Designing a minibinder for a Bacteroidales Mor domain protein

The target was a Mor transcription activator domain-containing protein from Bacteroidales.

Target sequence: MTIYEILSFNKELLQRLFNAGIRTSDCLYVDLFDDYTRMRAAGEKTTYIVAVLSDKYALSERKVYGIIRYLSSDCIGRAVQGQA

Starting binder sequence: MSPREERLLIMKVRTKVQQVKFVLRLIRLYKRPKKKSKKAKKIIKRLLKIAREVIEEAEELIKEARKHSKKLRRVAREAEEELEEEEEEFEKLQ

Computed backbone of the complex, before any changes:
């Protein structure tokens, strides 16, 4: 099984998702947001969560806050996906 | 069935179940806000349709895998158990 075969098989789903309006950034940060959600459910404070995720994903804390805010945003201001 | 064909079908079965899980994670992400824009609601409808299609594709691959070697039937059984869990989650999202 080649890397090409793996990529080709997954590419078809990615095309359907992008056609549905999914952004590439949404795909990249799903794991980060799942971790955030799990840690919030466990009662962790947001400042601690951001420090942990910043280290785990090699992103600045400012970037982590931005990702969380965007993915948590209410749709009234900007659409959840917003920009294409 | 050749060993290469067996490995490819194993990969397809396992990957398709992971694709179901990923689409459901996206649906949950988009459903999180209480109030959703018209665009967000449209994206959610499209994702629900995609999830249904990918679940059906997984069922077909599992059915195909069960027709072959003992190894493929074991992979199919494991995948079916995972998929049943995901189908339950999918029902909650509709």
């Amino acid at each position: 099984m080649t890397i090409y075969e793996i990529l080709s098989f997954n590419k078809e789903l990615l095309q359907r998702l992008f056609n549905a309006g999914i952004r590439t950034s949404d795909c990249l940060y799903v794991d980060l947001f799942d971790d955030y959600t799990r840690m919030r459910a466990a009662g962790e404070k947001t400042t601690y969560i951001v420090a942990v995720l910043s280290d785990k994903y090699a992103l600045s804390e400012r970037k982590v806050y931005g990702i969380i805010r965007y993915l948590s945003s209410d749709c009234i201001g900007r659409a959840v996906q917003g920009q294409a | 069935m050749s060993p290469r064909e067996e490995r490819l079908l194993i990969m397809k079965v396992r990957t398709k179940v992971q694709q179901v899980k990923f689409v459901l994670r996206l649906i949950r992400l988009y459903k999180r806000p209480k109030k959703k824009s018209k665009k967000a609601k449209k994206i959610i409808k499209r994702l629900l349709k995609i999830a249904r299609e990918v679940i059906e594709e997984a069922e077909e691959l599992i059915k195909e895998a069960r027709k072959h070697s003992k190894k493929l039937r074991r992979v199919a059984r494991e995948a079916e158990e995972e998929l049943e869990e995901e189908e339950e989650e999918f029902e909650k999202l509709q």

All structures and binding effects described here were computed, and none has been tested by experiment.

Round 1. Three replacements in the binder's first helix, Q19T, V23W and R32N, together decreased predicted affinity. Gln19 had made a hydrogen bond to target Asn10, both it and Val23 had rested against target Leu13, and Arg32 had lain against target Phe33. The variant could not be placed reliably on the target. Threonine may have been too short to reach Asn10, or tryptophan too bulky beside Leu13, but no single change could be blamed. The starting design remained the current lead.

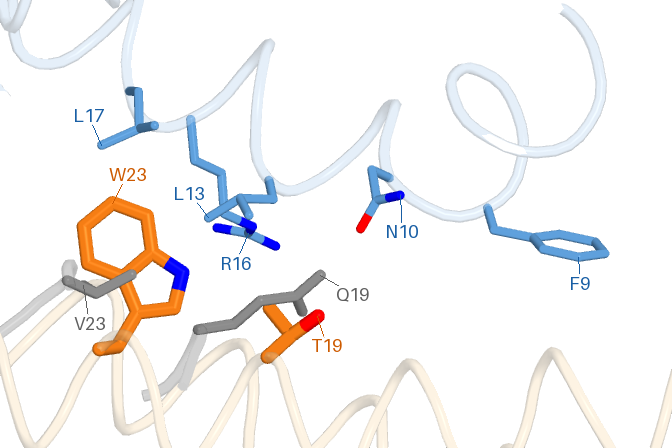
V23W and Q19T near target Phe9, Asn10, Leu13, Arg16 and Leu17, with old side chains in gray, new ones in orange and target residues in blue. Only one of the repeated predictions is pictured each time, with dashes for its possible hydrogen bonds; the description keeps to bonds found in a majority of the models.

Round 2. R28K, also in the first helix, left predicted affinity essentially unchanged. Neither arginine nor lysine made a lasting contact with the target, and the positive charge was preserved. Elsewhere, binder Phe22 lost touch with target Val30 at no evident cost. The replacement was not kept.

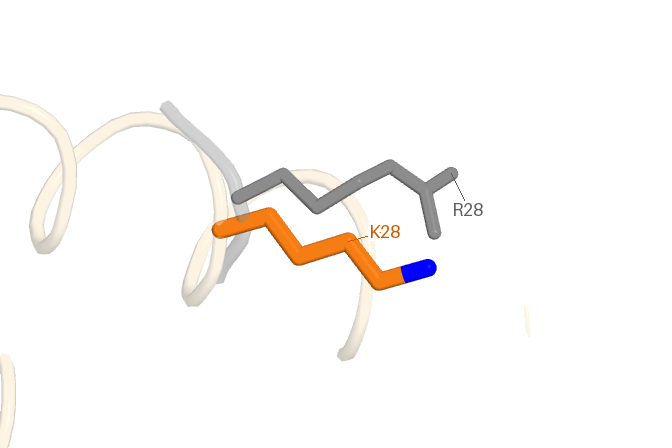
R28K, with no target residue close enough to be drawn.

Round 3. R46I, in the binder's second helix, was disfavored by the calculation. Arg46 had lain against target Ala20 and donated a hydrogen bond to its backbone. Isoleucine has no side-chain donor, and the variant had no dependable binding mode. This suggested that the long polar side chain helped secure the second helix, and the arginine stayed.

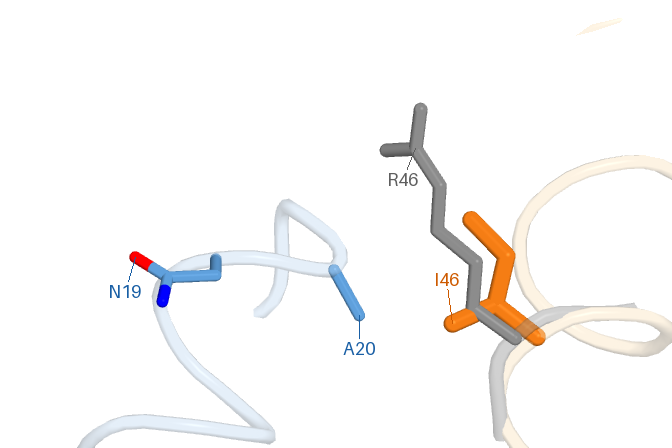
R46I beside target Asn19 and Ala20.

Round 4. With F22V and R25Y in the first helix and K39Y in the second, predicted affinity was lower. Phe22 had covered target Leu17, Cys27 and Val30, while Arg25 had formed salt bridges with target Asp31 and Asp34. Lys39 had no regular partner. The variant's position on the target was uncertain. Shrinking a hydrophobic side chain and removing a complementary charge were both plausible causes, though this round could not separate them. All three changes were dropped.

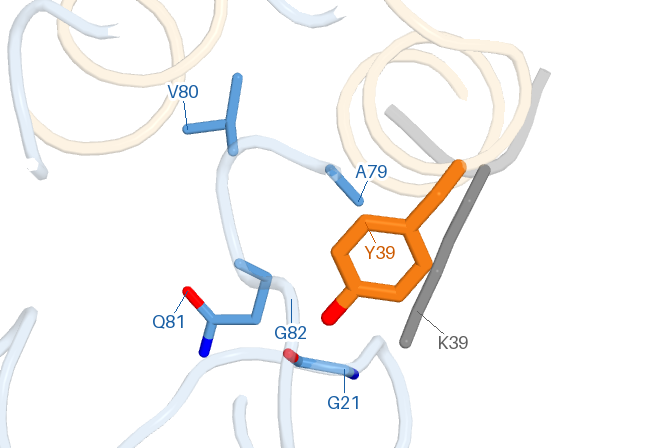
K39Y near target Gly21 and Ala79 to Gly82, with the variant laid onto the earlier design's pose.

Round 5. L29M, in the first helix, produced a predicted gain. Leucine had touched target Phe33 and Leu71. Methionine kept Leu71 and, in this model, exchanged Phe33 for Asp26, Tyr29 and Val30. Next door, binder Tyr30 settled against target Asp26. The unbranched, flexible methionine probably followed this largely hydrophobic surface better than leucine could. This variant became the current lead.

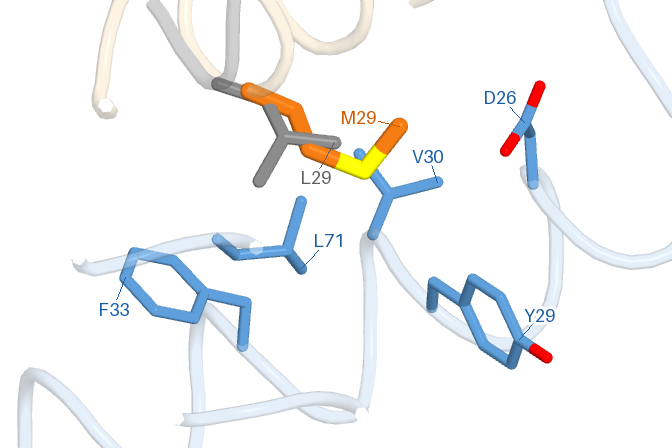
L29M among target Asp26, Tyr29, Val30, Phe33 and Leu71.

Round 6. Pairing M11F with R32S, both in the first helix, made no clear difference to predicted affinity. Met11 had touched only target Met1, whereas phenylalanine also reached Ile6 and Phe9, and binder Leu8 gained contact with target Met1. At position 32, serine gave up the arginine's contact with target Phe33 but stayed against Leu71 and hydrogen-bonded to its backbone. The two effects might have canceled, or both might have been small. The pair was set aside.

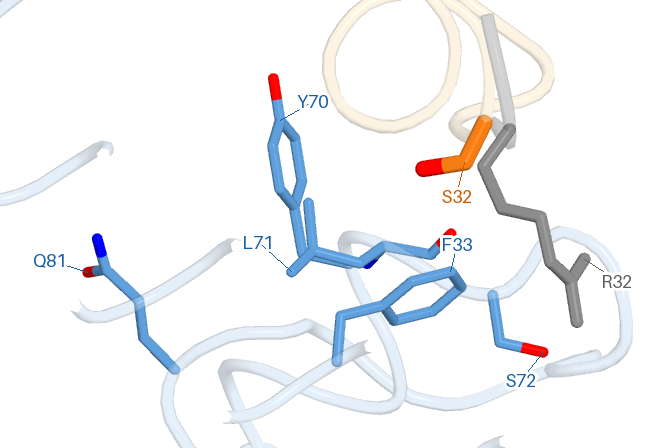
R32S near target Phe33, Tyr70, Leu71 and Ser72.

Round 7. Predicted affinity decreased with F22Y. In the current lead, binder Phe22 lay against target Leu17 and Cys27, but tyrosine retained only Leu17. A hydroxyl group is costly to bury without a partner, and in this model it found none on the target, which may explain why the ring sat less well. The current lead kept its phenylalanine.

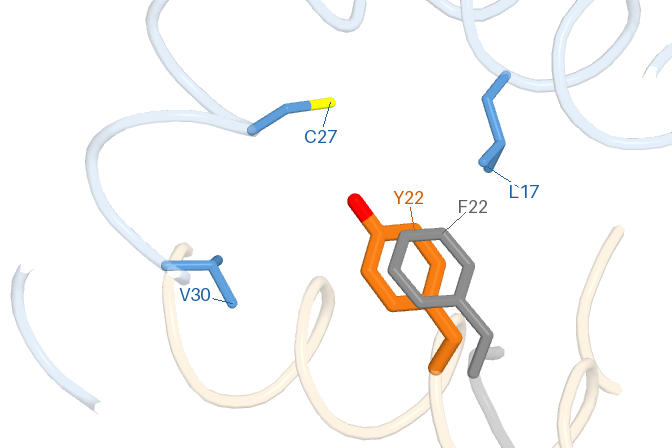
F22Y beside target Leu17, Cys27 and Val30.

Round 8. The calculation favored R32Y, at the end of the first helix. Arginine had touched target Phe33 and Leu71. Tyrosine kept Phe33, left Leu71 and reached Thr37 and Ser72. A rigid aromatic ring with a polar tip plausibly suited this mixture of aromatic and hydroxyl-bearing neighbors, and the arginine had offered no salt bridge to lose. Tyr32 joined Met29 in the current lead.

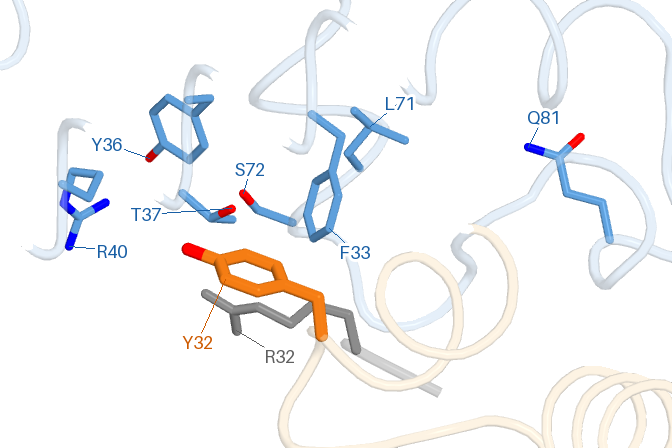
R32Y with target Phe33, Tyr36, Thr37, Arg40, Leu71 and Ser72.

Round 9. K39I, in the second helix, had little effect on predicted affinity. In the current lead, Lys39 now touched Val80 in the target's C-terminal tail. Isoleucine touched target Gly77 instead, and binder Tyr30 picked up target Ile76. Trading one peripheral contact for another apparently offered no advantage, and the replacement was not adopted.

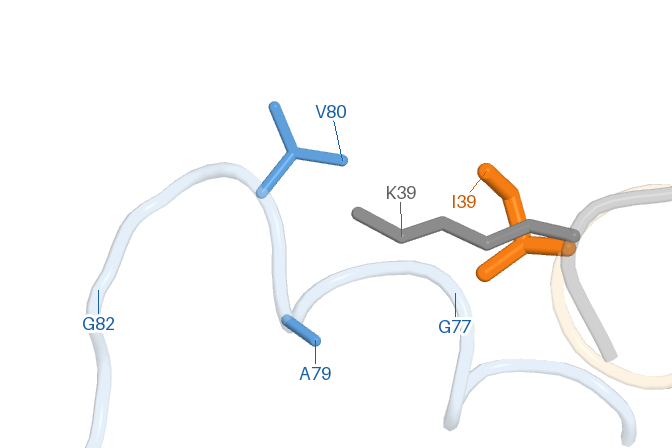
K39I near target Gly77, Ala79, Val80 and Gly82.

Round 10. With K39M at the same position, predicted affinity again stayed about level. Methionine lost the contact with target Val80 and found no stable substitute. Binder Tyr30 again met target Ile76, and binder Ser37 made a backbone hydrogen bond to target Asp74. Since lysine, isoleucine and methionine fared alike, this side chain seemed to contribute little. Lys39 stayed.

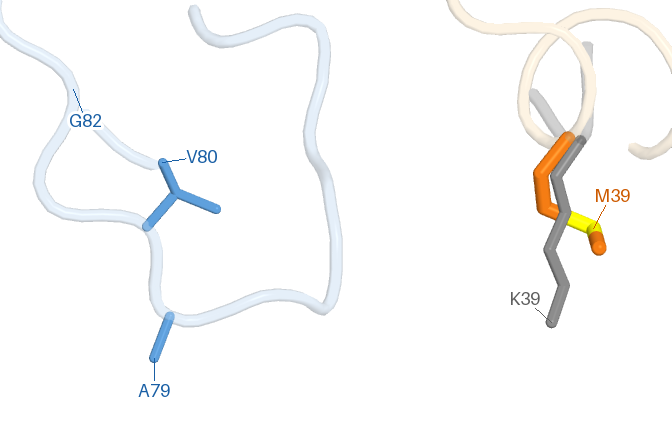
K39M near target Ala79, Val80 and Gly82.

Round 11. K36N, in the loop between the binder's first two helices, was neutral in the calculation. Lysine and asparagine both only grazed target Asp74, so the positive charge had probably done little there. New contacts from binder Tyr30 to target Ile76 and from binder Lys39 to target Gly77 brought no evident benefit. The current lead was unchanged.

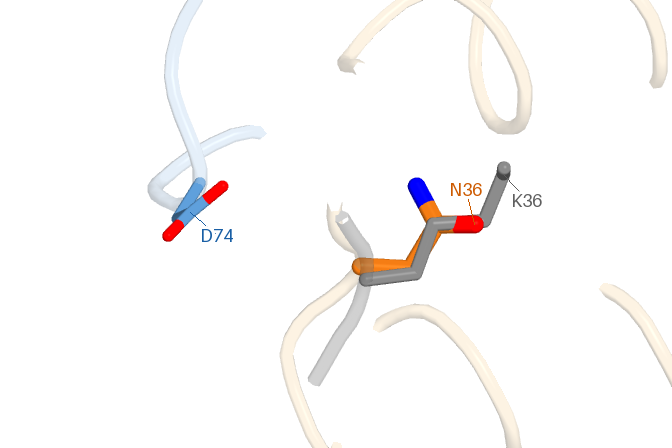
K36N beside target Asp74.

Round 12. L8Q, early in the first helix, gave neither a predicted gain nor a loss. Leucine had no consistent partner in the current lead, while glutamine lay against target Met1. A contact with the very end of the target chain, which is often mobile, may have been worth little. The replacement was not carried forward.

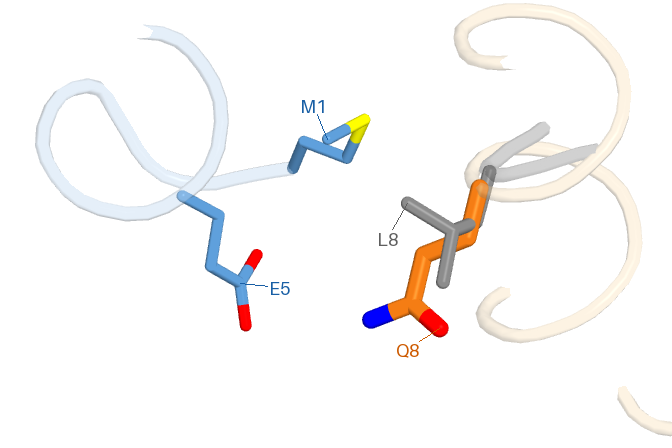
L8Q near target Met1 and Glu5.

Round 13. When M11F and F22Y were combined, predicted affinity increased. Phe11 again extended the methionine's contact with target Met1 to Ile6 and Phe9. This time Tyr22 preserved the phenylalanine's contacts with target Leu17, Cys27 and Val30, and it added a hydrogen bond to the backbone of Cys27. Binder Tyr30 also gained target Ile76.

The result differed from rounds 6 and 7, where these replacements had appeared separately, but the background had changed too, since Tyr32 was now present. The tyrosine at position 22 may have been useful only when its hydroxyl could find a partner. Neither replacement could take the credit alone, and both entered the current lead.

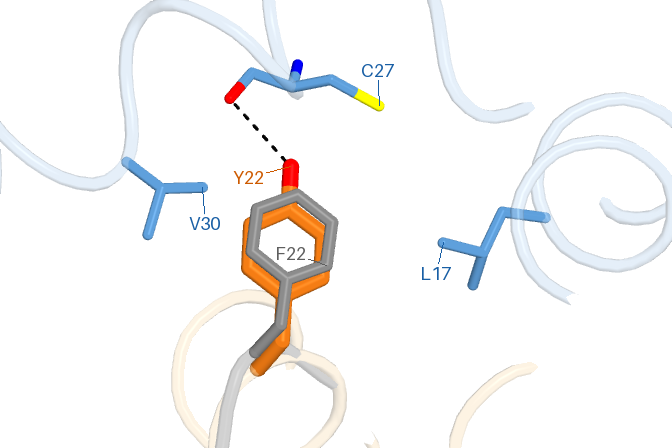
F22Y with target Leu17, Cys27 and Val30.

Round 14. A large predicted loss followed M29F and Y32F in the first helix together with V54T in the second. Compared with methionine, Phe29 kept target Asp26, Val30, Phe33 and Leu71 but lost Tyr29 and Ile76. Binder Phe32 had the same neighbors as the tyrosine, and Thr54, like valine, only skimmed target Leu13 and Arg16.

Further along the first helix, Gln19 lost a hydrogen bond to the backbone of target Phe9, and Tyr22 lost both its contact and its hydrogen bond with target Cys27. The rigid ring at position 29 might have shifted the helix, although the other two changes could not be excluded. None was kept.

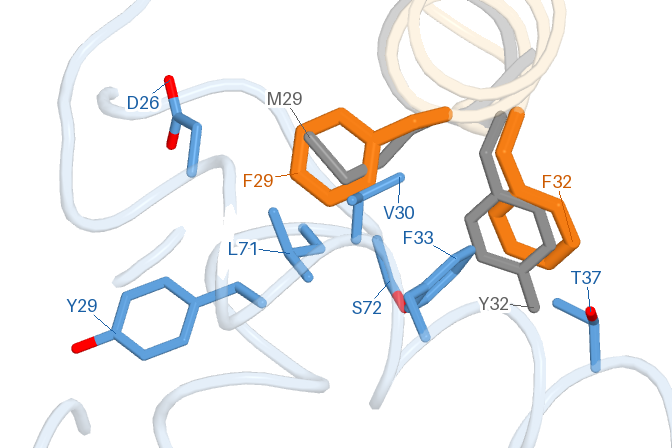
M29F and Y32F near target Asp26, Tyr29, Val30, Phe33, Thr37, Leu71 and Ser72.

Round 15. For R25Y combined with L61I, predicted affinity was much lower. Binder Arg25 had rested on target Val30 and paired with Asp31 and Asp34, whereas Leu61, in the second helix, had only brushed target Phe9. No trustworthy arrangement of the complex emerged, as in round 4, which also included R25Y. Losing the salt bridges was the likelier cause, though that replacement was never tried alone. The current lead stood.

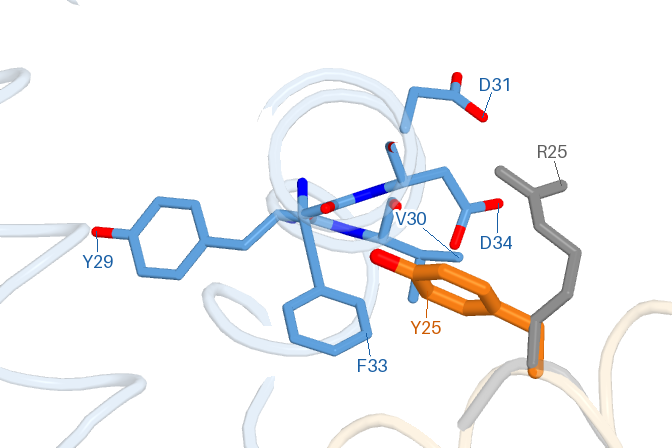
R25Y near target Tyr29, Val30, Asp31, Phe33 and Asp34, with the variant laid onto the earlier design's pose.

Round 16. K31Q, near the end of the first helix, lowered predicted affinity. Neither lysine nor glutamine engaged the target consistently, so the contacts did not explain the result. Lys31 was retained.

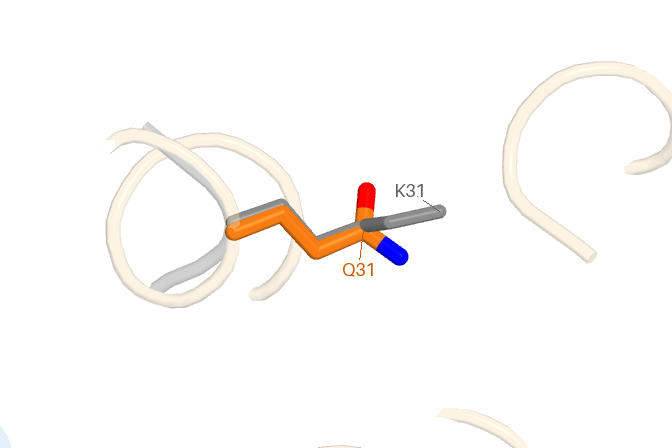
K31Q, with no target residue close enough to be drawn.

Round 17. Predicted affinity was higher with K35R in the loop and L47A and I50T in the second helix. Arg35, like the lysine, made only glancing contact with target Asp74. Leu47 had pressed against target Ile22, and Ile50 against target Arg16 and Leu17, but the smaller alanine and threonine barely reached those residues.

Meanwhile, on the first helix, Val23 gained contact with target Leu17, and Leu26 with target Ile22 and Cys27. Less bulk on the second helix may have let the first sit closer, although no replacement was isolated. All three were carried forward.

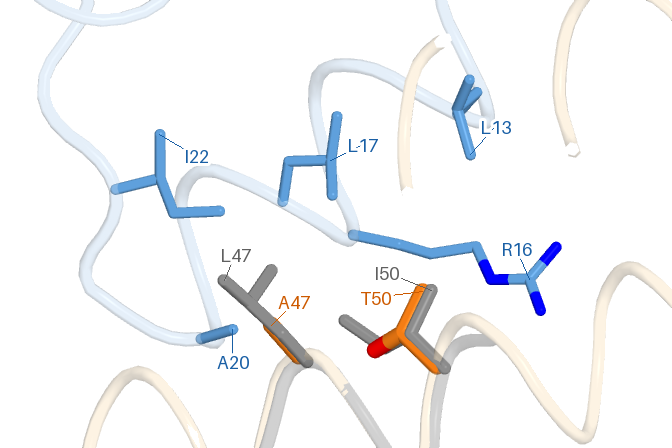
I50T and L47A near target Leu13, Arg16, Leu17, Ala20 and Ile22.

The design from round 17 was the best overall, combining M11F, F22Y, L29M, R32Y, K35R, L47A and I50T. Its predicted affinity was far higher than that of the starting design, and its interface was modeled with confidence.

Final binder sequence: MSPREERLLIFKVRTKVQQVKYVLRLIRMYKYPKRKSKKAKKIIKRALKTAREVIEEAEELIKEARKHSKKLRRVAREAEEELEEEEEEFEKLQ

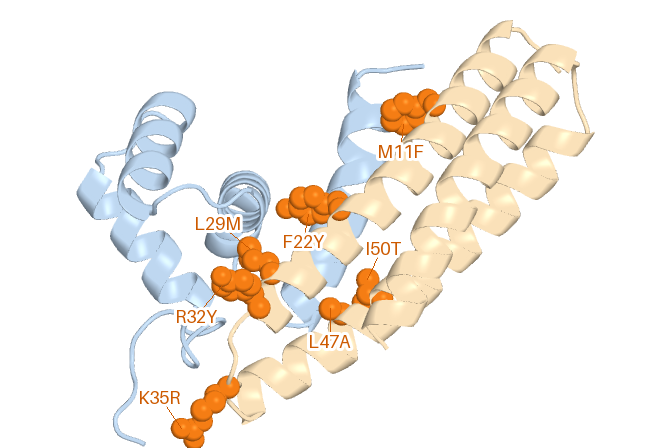
The whole final complex, with the target in pale blue, the binder in pale orange and the side chains that differ from the start as orange spheres.

What, then, did the predictions favor against this target? The binder's first helix carried most of the interface, presenting a row of hydrophobic and aromatic side chains. Phe11 covered target Met1, Ile6 and Phe9, while Tyr22, Val23 and Leu26 shared the patch formed by target Leu13, Leu17, Ile22, Cys27 and Val30. The clearest single preferences were a flexible methionine at position 29 and a tyrosine at position 32, both near target Phe33. Tyrosine at position 22 was favored only in a combination where its hydroxyl bonded to the target backbone.

Polar partners bordered this row in the final model. Binder Gln19 bonded to target Asn10, Tyr30 to Asp26, and Arg46 to the backbone of Ala20. Binder Arg25 paired with target Asp31 and Asp34, Arg4 with target Glu5, and Glu53 and Glu57 with target Arg16. Small side chains at binder positions 47 and 50 were favored as part of a group, while the changes tried at 8, 28, 36 and 39 offered little.

The predictions argued against isoleucine at binder position 46 and, for no visible reason, glutamine at 31. With less certainty, because these changes came in combinations, they also argued against removing the charge at 25, shortening the side chain at 19 or 22, and placing a bulky ring at 23 or 29.